The target is NemR, the transcriptional repressor of the nem operon, from Oscillatoriales. The site is a largely helical surface, rich in charged and polar side chains, which an 80-residue minibinder meets with two helices.

Target sequence: MARPKEFDQQNVLNKAMLTFWQQGYEGTSVRTLLERMGIHRGSLYDTFGDKHSLFQASLEHYDRTVIAHNFAPLESPNASREALVNFFISVVDWSLQDGDRKGCLLVNTVAELSAQDAEIAQQIAGYFQTIEQRFERVLWRSRQKGELTHPGDLRLLAQYLVMNLQGLRITAKVQPNPHTLQQLADVTLSTLFNRSNH

Starting binder sequence: MDPEIEFKYSQYLRKLAFRKKRFEDLVEHILEKLEKTGDYEKAIKKLKKAEKLYIKNLRDALEEFIKQVVDYLKAEAKKQ

Computed backbone of the complex, before any changes:
């Protein structure tokens, strides 16, 4: 009798993800989740386990949907310098279109939970490591094409890009100024591509 | 070996090492909590969850590597 009714699990998970994204983990009650998801309490527990497991599923959903979509242009086999330039322009655009100032769910989760929740911390570290490798592949290709003459270690340069991506997402939550955000993006890329470094 | 494929393979191997290290750290953390609290039922639940996630992460890493190589080879074939 407590078996979940047939429902669109992806749509329900997306609603949970959006709720956590807006309100944070601790700020979101199970009651709010049930209301937003449009399901009964039994269905939540039967399908997802508990609030913590639902949050972990929501993080995975964010990675597979929002992150995957946003990074898709960098996944092209030919993606190099121009793809990175366009990517950071897109980061500014996403940030300005973020009317609720939600920022990045992964960054928000680091700030809220990583110090007190080892399981979440490990999960988030995995997503950022994957993002770092996406940047590293584009940087590797940029160097192979002669577009990146910066002599630095590619892993470190990829970490630099992750750091600046996180910073732009946080800055946009506090100060969503189009001009300033674009200038910060430009400085980020000019550090890598602006000149020959000896 | 093709330098693009060699680089992607090196990333795959590093991802495997990263996932292993994170899993080991999490298991150690769970065991430390068990030693302090004696709550073995909670520890068993967390260990089973950690293992399930680790296995999924290994499968996902291989699938990503395969996709990266296949997409690259398809793009190279179109240049011919």
């Amino acid at each position: 009798m407590a078996r979940p009714k047939e429902f669109d699990q992806q749509n329900v998970l997306n609603k949970a993800m959006l709720t956590f994204w807006q309100q944070g983990y601790e700020g979101t009650s199970v009651r709010t989740l049930l209301e937003r998801m449009g399901i009964h309490r039994g269905s939540l527990y039967d399908t997802f386990g508990d609030k913590h497991s639902l949050f972990q599923a929501s993080l995975e959903h964010y990675d597979r949907t929002v992150i995957a979509h946003n990074f898709a242009p960098l996944e092209s086999p030919n993606a190099s310098r121009e793809a990175l330039v366009n990517f950071f322009i897109s980061v500014v655009d996403w940030s300005l279109q973020d009317g609720d100032r939600k920022g990045c769910l992964l960054v928000n989760t680091v700030a809220e939970l990583s110090a007190q929740d080892a399981e979440i911390a490990q999960q988030i570290a995995g997503y950022f490591q994957t993002i770092e490798q996406r940047f590293e592949r584009v940087l590797w290709r940029s160097r192979q094409k002669g577009e990146l003459t910066h002599p630095g270690d590619l892993r470190l340069l990829a970490q630099y890009l992750v750091m600046n991506l996180q910073g732009l997402r946080i800055t946009a939550k506090v100060q969503p100024n189009p001009h300033t955000l674009q200038q910060l993006a430009d400085v980020t890329l000019s550090t890598l591509f602006n000149r020959s470094n000896h | 070996m093709d330098p693009e494929i060699e680089f992607k393979y090196s990333q795959y191997l590093r991802k495997l090492a990263f996932r292993k290290k994170r899993f080991e750290d999490l298991v150690e953390h769970i065991l430390e909590k068990l030693e302090k609290t004696g709550d073995y039922e909670k520890a068993i639940k967390k260990l089973k969850k950690a293992e399930k996630l680790y296995i999924k992460n290994l499968r996902d890493a291989l699938e990503e590597f395969i996709k990266q190589v296949v997409d690259y080879l398809k793009a190279e074939a179109k240049k011919q």

The binder's first helix runs along the target from Ala118 to Arg141, while its second reaches target residues including Glu60, Pro77 and Glu119. All structures and outcomes here are computed, not measured.

When Glu32→Lys and Asp71→Ala are applied, binding should strengthen. Position 32, on the first helix, has no lasting contact in either form, and position 71, on the second, only grazes target Pro77. Elsewhere, binder Lys15 gains packing against target Gln129, and binder Asp60 loses both a repulsion from target Glu60 and a salt bridge to target Arg64. The contacts offer no clear explanation, but this variant becomes the current lead.

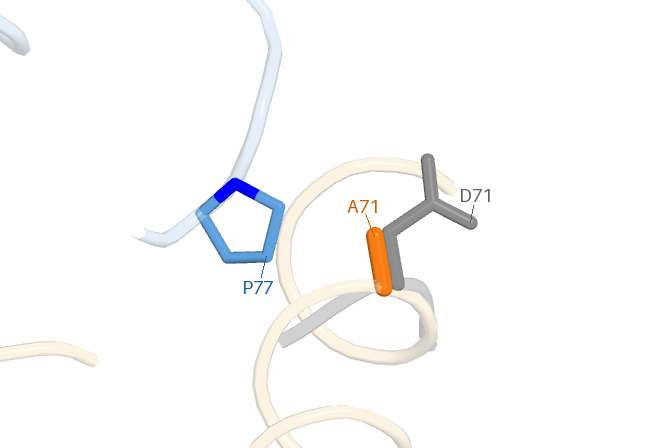
Asp71→Ala beside target Pro77, with the old side chain gray, the new one orange and the target blue. Throughout, dashed lines are the polar contacts of just the one model drawn; a bond that most other predictions lack is treated as absent in the text.

Under Glu4→Tyr, predicted affinity falls sharply. Near the start of the first helix, Glu4 rests against target Trp140 and forms a salt bridge with target Arg141. Neutral tyrosine cannot preserve that charge pair, a plausible cause, although the variant cannot be placed reliably on the target.

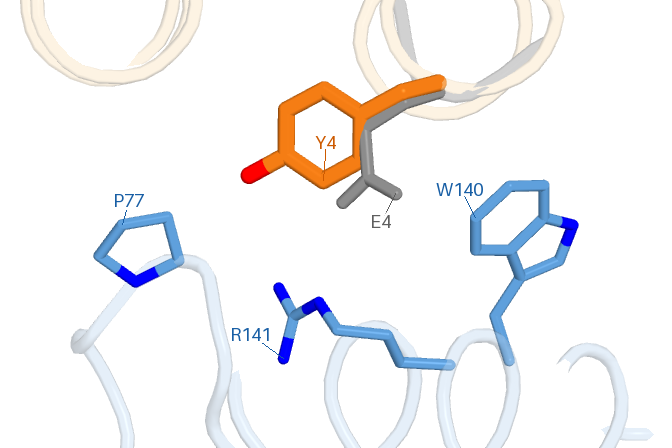
Glu4→Tyr overlaid on the earlier pose, with target Pro77, Trp140 and Arg141.

For Glu4→Lys with His29→Leu, the prediction is that binding deteriorates greatly. Lysine would bring a positive charge toward target Arg141, while leucine replaces a first-helix histidine lying against target Ala118. Repulsion is a reasonable inference, but no dependable structure confirms it.

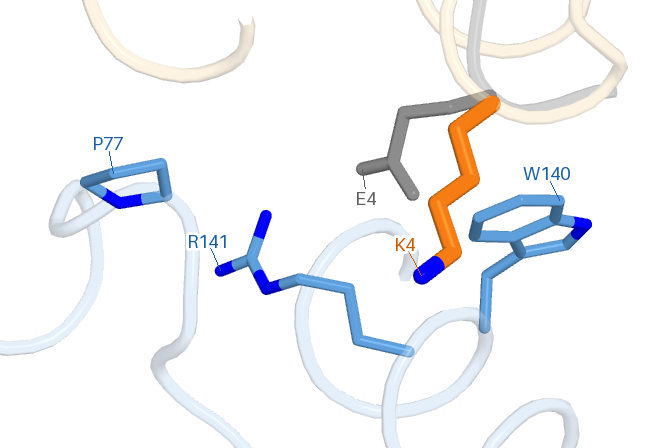
Glu4→Lys with target Pro77, Trp140 and Arg141.

When Lys15→Met is introduced, the interaction should strengthen. Midway along the first helix, lysine hydrogen-bonds to target Gln129 and Thr130; methionine gives up both bonds but keeps the packing against Gln129. It may suit the position because it covers this surface without the cost of partly burying a charge. The substitution joins the current lead.

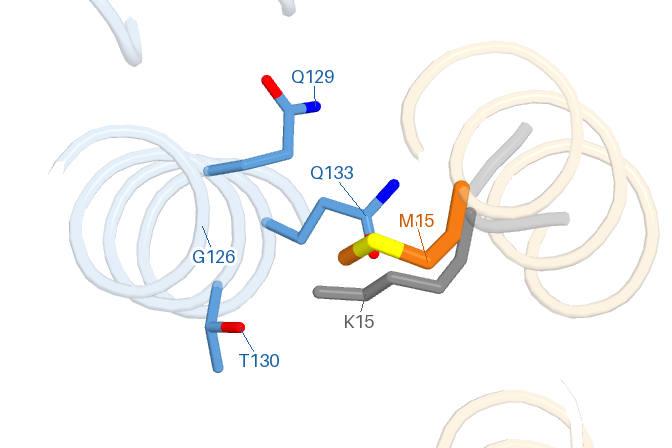
Lys15→Met among target Gly126, Gln129, Thr130 and Gln133.

Under Glu4→Tyr, now in the Met15 background, computed affinity drops steeply. No reliable arrangement emerges, and Met15 apparently cannot offset the removal of the glutamate paired with target Arg141.

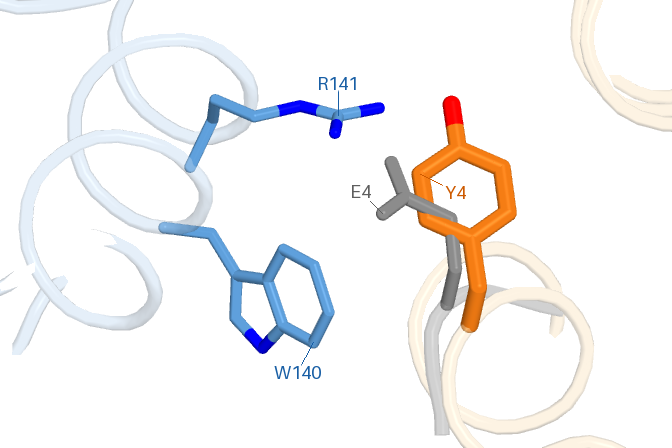
Glu4→Tyr superimposed on the earlier pose, beside target Trp140 and Arg141.

For Glu4→Tyr with Lys45→Arg, the expected result is much poorer binding. Here the complex can be inspected: tyrosine still lies against target Trp140, but the bridge to Arg141 is gone. Binder Pro3 also leaves Trp140, while target Arg137 loses its bridge to binder Glu64 and gains the like-charged binder Lys8 as a neighbor. Position 45, on the second helix, makes no stable contact either way. Aromatic packing thus seems a poor replacement for the charge pair.

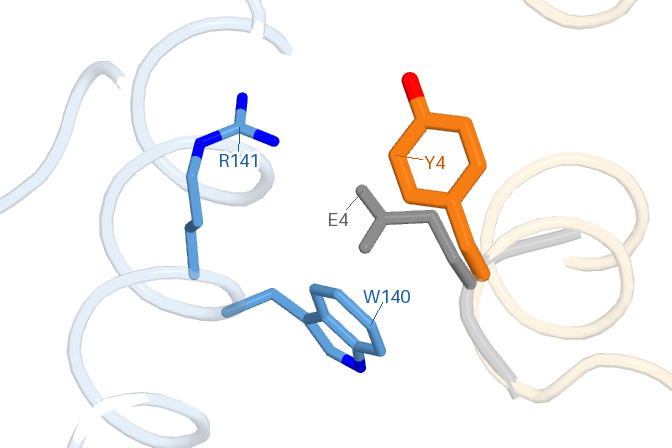
Glu4→Tyr with target Trp140 and Arg141.

When Glu4→Tyr and Glu64→Asp are combined, binding should weaken severely. Both alter salt-bridging residues, Glu4 pairing with target Arg141 and Glu64, on the second helix, with target Arg137. This variant has no trustworthy placement and cannot separate their effects.

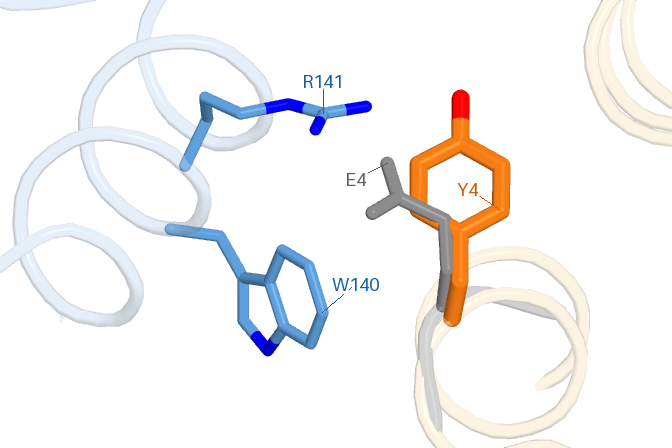
Glu4→Tyr laid over the earlier pose, near target Trp140 and Arg141.

Under Arg14→Met and Lys49→His, predicted affinity goes far down. On the first helix, methionine keeps the packing against target Arg155 and removes a repulsion from it, but forfeits the salt bridge to target Glu136. On the second, histidine loses a hydrogen bond to target Gln56 and a bridge to target Glu119, which it now only brushes. Either lost charge pair could contribute.

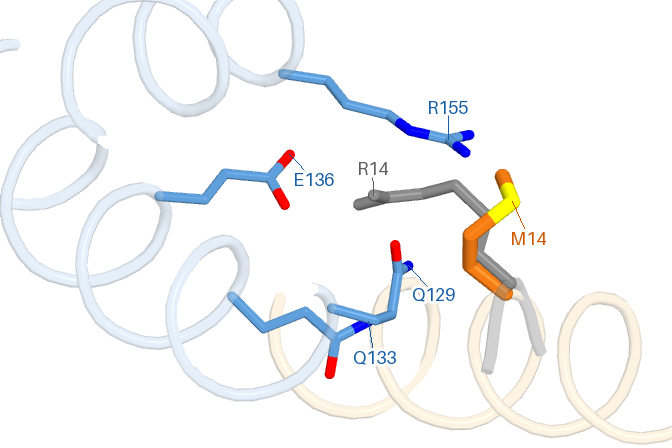
Arg14→Met among target Gln129, Gln133, Glu136 and Arg155.

For Pro3→Met with Phe18→Tyr, both on the first helix, modelled binding deteriorates. Proline's packing against target Trp140 gives way to glancing contacts with Trp140 and Gln144. Phe18 covers target Ala125, Gly126 and Gln129; tyrosine adds hydrogen bonds to the backbone of the first two but no longer packs against Ala125. The new bonds appear not to repay the packing lost across the two positions.

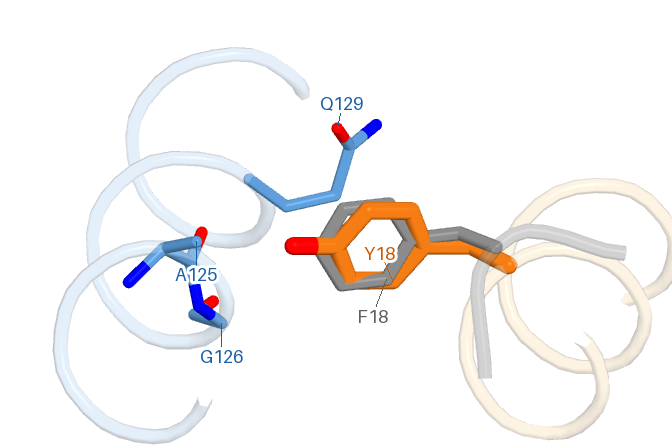
Phe18→Tyr over target Ala125, Gly126 and Gln129.

When Phe7→Tyr and Phe18→Leu are applied, the interaction should weaken greatly. On the first helix, Tyr7 retains the packing against target Glu136, Arg137 and Trp140 and hydrogen-bonds to Glu136, while binder Gln11 loses its own bond to that glutamate. Leu18 reaches only target Gln129. Uncovering target Ala125 and Gly126 may be costly, though tyrosine could share the responsibility.

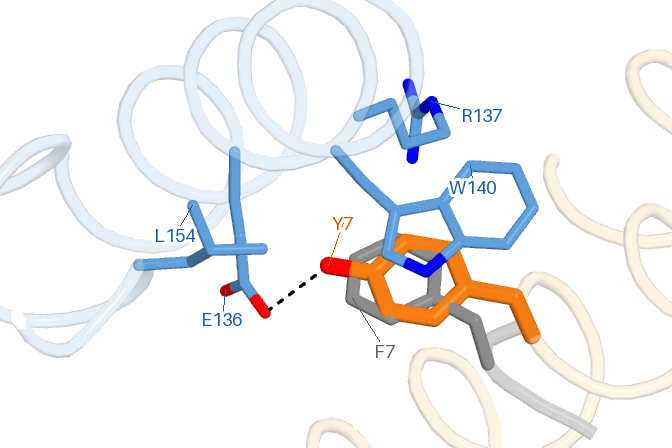
Phe7→Tyr among target Glu136, Arg137, Trp140 and Leu154.

Under Glu64→Asp alone, predicted affinity holds roughly steady. The shorter acid loses its bridge to target Arg137 but also escapes the like charge of target Glu75, and these effects may cancel. This points to Glu4→Tyr as the main liability in their earlier combination. The current lead keeps Glu64.

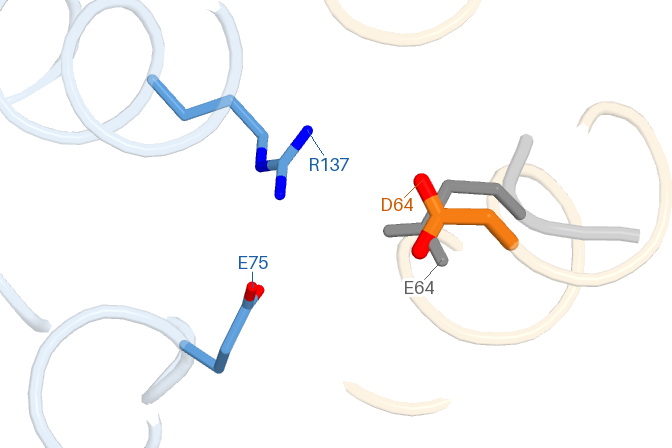
Glu64→Asp with target Glu75 and Arg137.

For Glu4→Tyr with Glu35→Asp, the computed outcome is far weaker binding, with no well-defined complex. Glu35, on the first helix, has no persistent target contact, so the missing partner for target Arg141 is again the likelier cause.

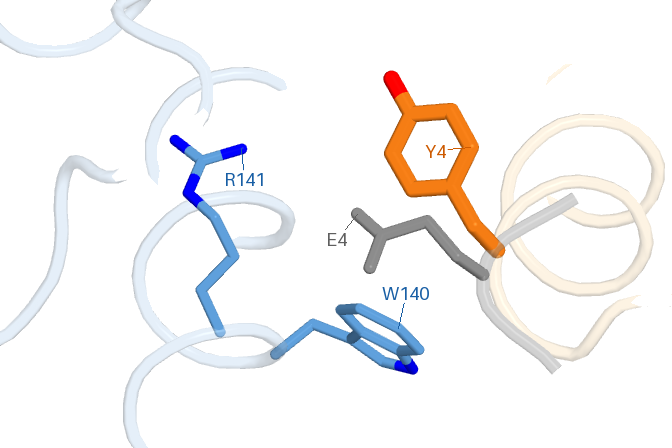
Glu4→Tyr near target Trp140 and Arg141.

When Phe18→Ile is made alone, binding should weaken sharply. Isoleucine leaves target Ala125 and Gly126 and scarcely reaches Gln129, and new contacts from binder Met15, Arg19 and Arg22 do not compensate. Alanine and glycine leave a shallow patch on a helix, which a flat ring probably covers better than a shorter, branched side chain.

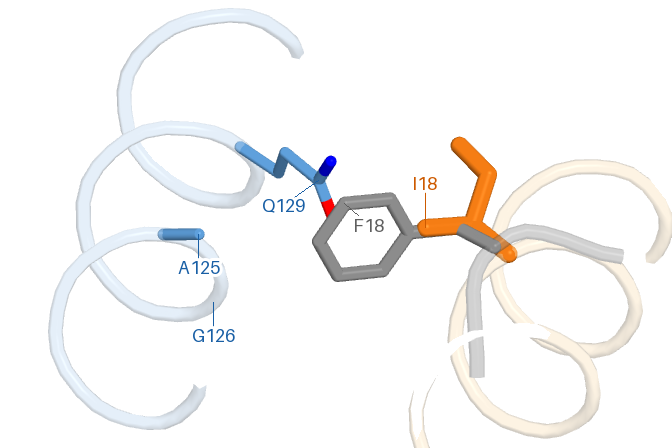
Phe18→Ile over target Ala125, Gly126 and Gln129.

Under Ala75→Glu, expected affinity is about the same. Near the end of the second helix, glutamate keeps alanine's contact with target Pro77 and adds packing and a hydrogen bond to target Asn78. A bond at this loop may do little more than replace one to water. The substitution is not retained.

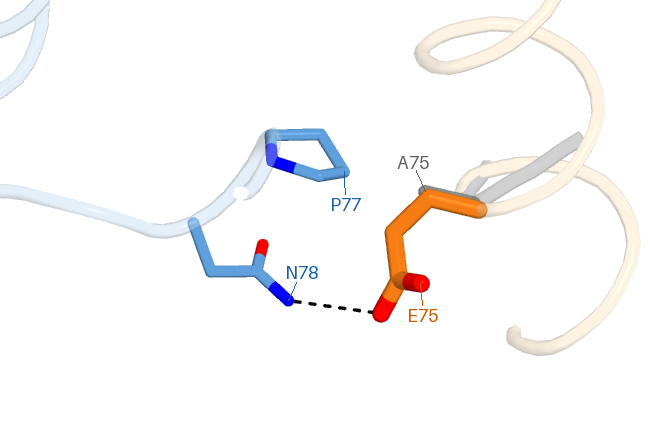
Ala75→Glu beside target Pro77 and Asn78.

For Glu4→Arg with Arg19→Phe, the prediction is a large loss of binding. In the current lead, Arg19 on the first helix only skims target Gly126 and Thr130. Reversing the charge opposite target Arg141 is the more probable cause, although the variant's placement is uncertain and phenylalanine is not tested alone.

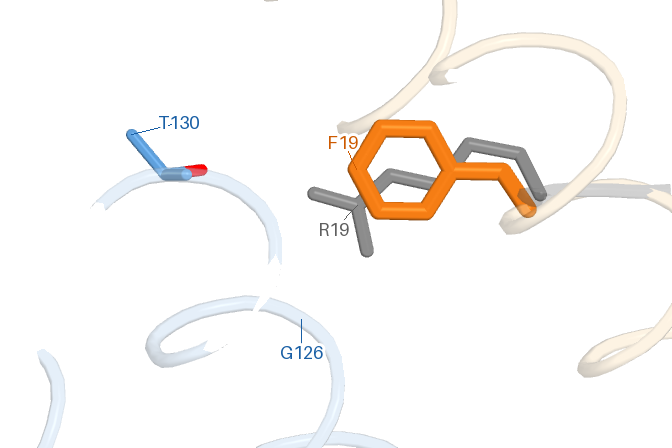
Arg19→Phe overlaid on the earlier pose, with target Gly126 and Thr130.

When Lys8→Leu and Arg22→Gln are applied to the first helix, binding should strengthen. Lysine hardly reaches target Arg137, whereas leucine packs against it and brings no positive charge. Glutamine keeps arginine's packing against target Gln122 and adds hydrogen bonds involving the backbone of each residue. Either substitution could explain the gain, which comes despite binder Leu26 leaving target Ala118. Both enter the current lead.

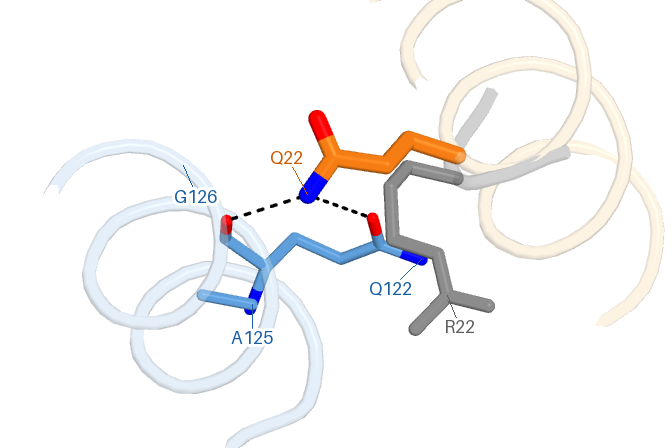
Arg22→Gln with target Gln122, Ala125 and Gly126.

Under Ile5→Val, modelled affinity is essentially unchanged. Neither side chain at this first-helix position makes sustained contact with the target, and the current lead keeps isoleucine.

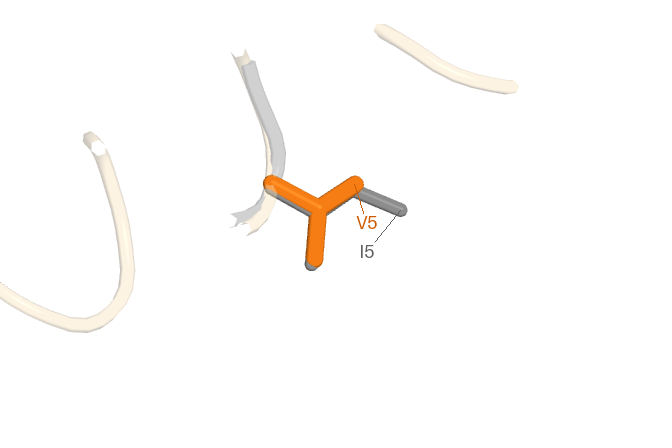
Ile5→Val, with no target residue close enough to draw.

For Phe7→Arg, binding is predicted to deteriorate. Arginine gains a salt bridge to target Glu136 and still meets Trp140, but loses the ring's packing against Glu136 and Arg137. Broad coverage seems to be worth more here than another charge pair, and Phe7 stays.

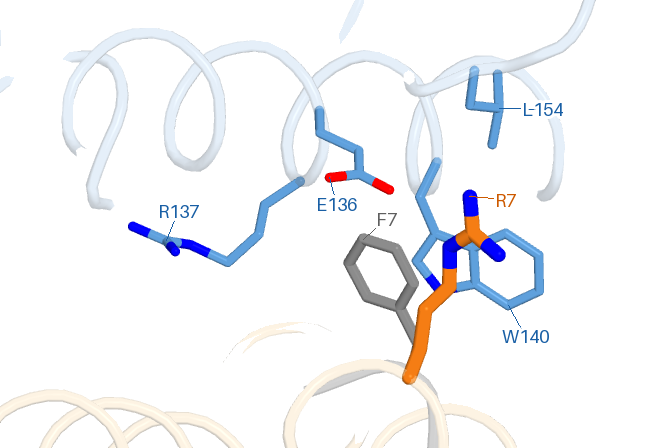
Phe7→Arg among target Glu136, Arg137, Trp140 and Leu154.

The best design carries Lys8→Leu, Lys15→Met, Arg22→Gln, Glu32→Lys and Asp71→Ala. Its interface is modelled with confidence, and its predicted binding is far better than that of the starting design.

Final binder sequence: MDPEIEFLYSQYLRMLAFRKKQFEDLVEHILKKLEKTGDYEKAIKKLKKAEKLYIKNLRDALEEFIKQVVAYLKAEAKKQ

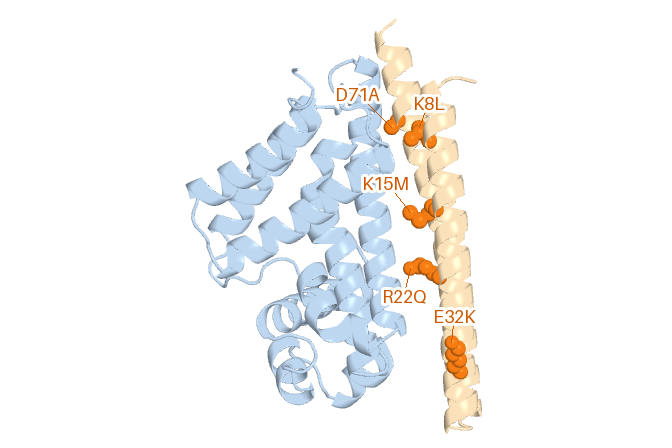
The final complex, with the target pale blue, the binder pale orange and side chains that differ from the start as orange spheres.

The predictions favor an interface carried mainly by the binder's first helix, with glutamate at position 4 facing target Arg141, phenylalanine at 7 against target Glu136, Arg137 and Trp140, and phenylalanine at 18 over target Ala125 and Gly126. Methionine is preferred to lysine at 15, while leucine at 8 and glutamine at 22 are supported as a pair. Binder Arg14 and Lys49, which bridge to target Glu136 and Glu119, appear worth keeping, although they are only tested together. Binder Gln11 hydrogen-bonds to target Gln133, Glu136 and Arg137, but its importance is untested.

The same predictions argue against tyrosine or a positive charge at binder position 4, a branched aliphatic side chain at 18, and arginine at 7. Added polar bonds do not by themselves promise tighter binding. The favored course is to preserve the aromatic packing and the principal salt bridges, and to place uncharged side chains at the neighboring positions 8, 15 and 22.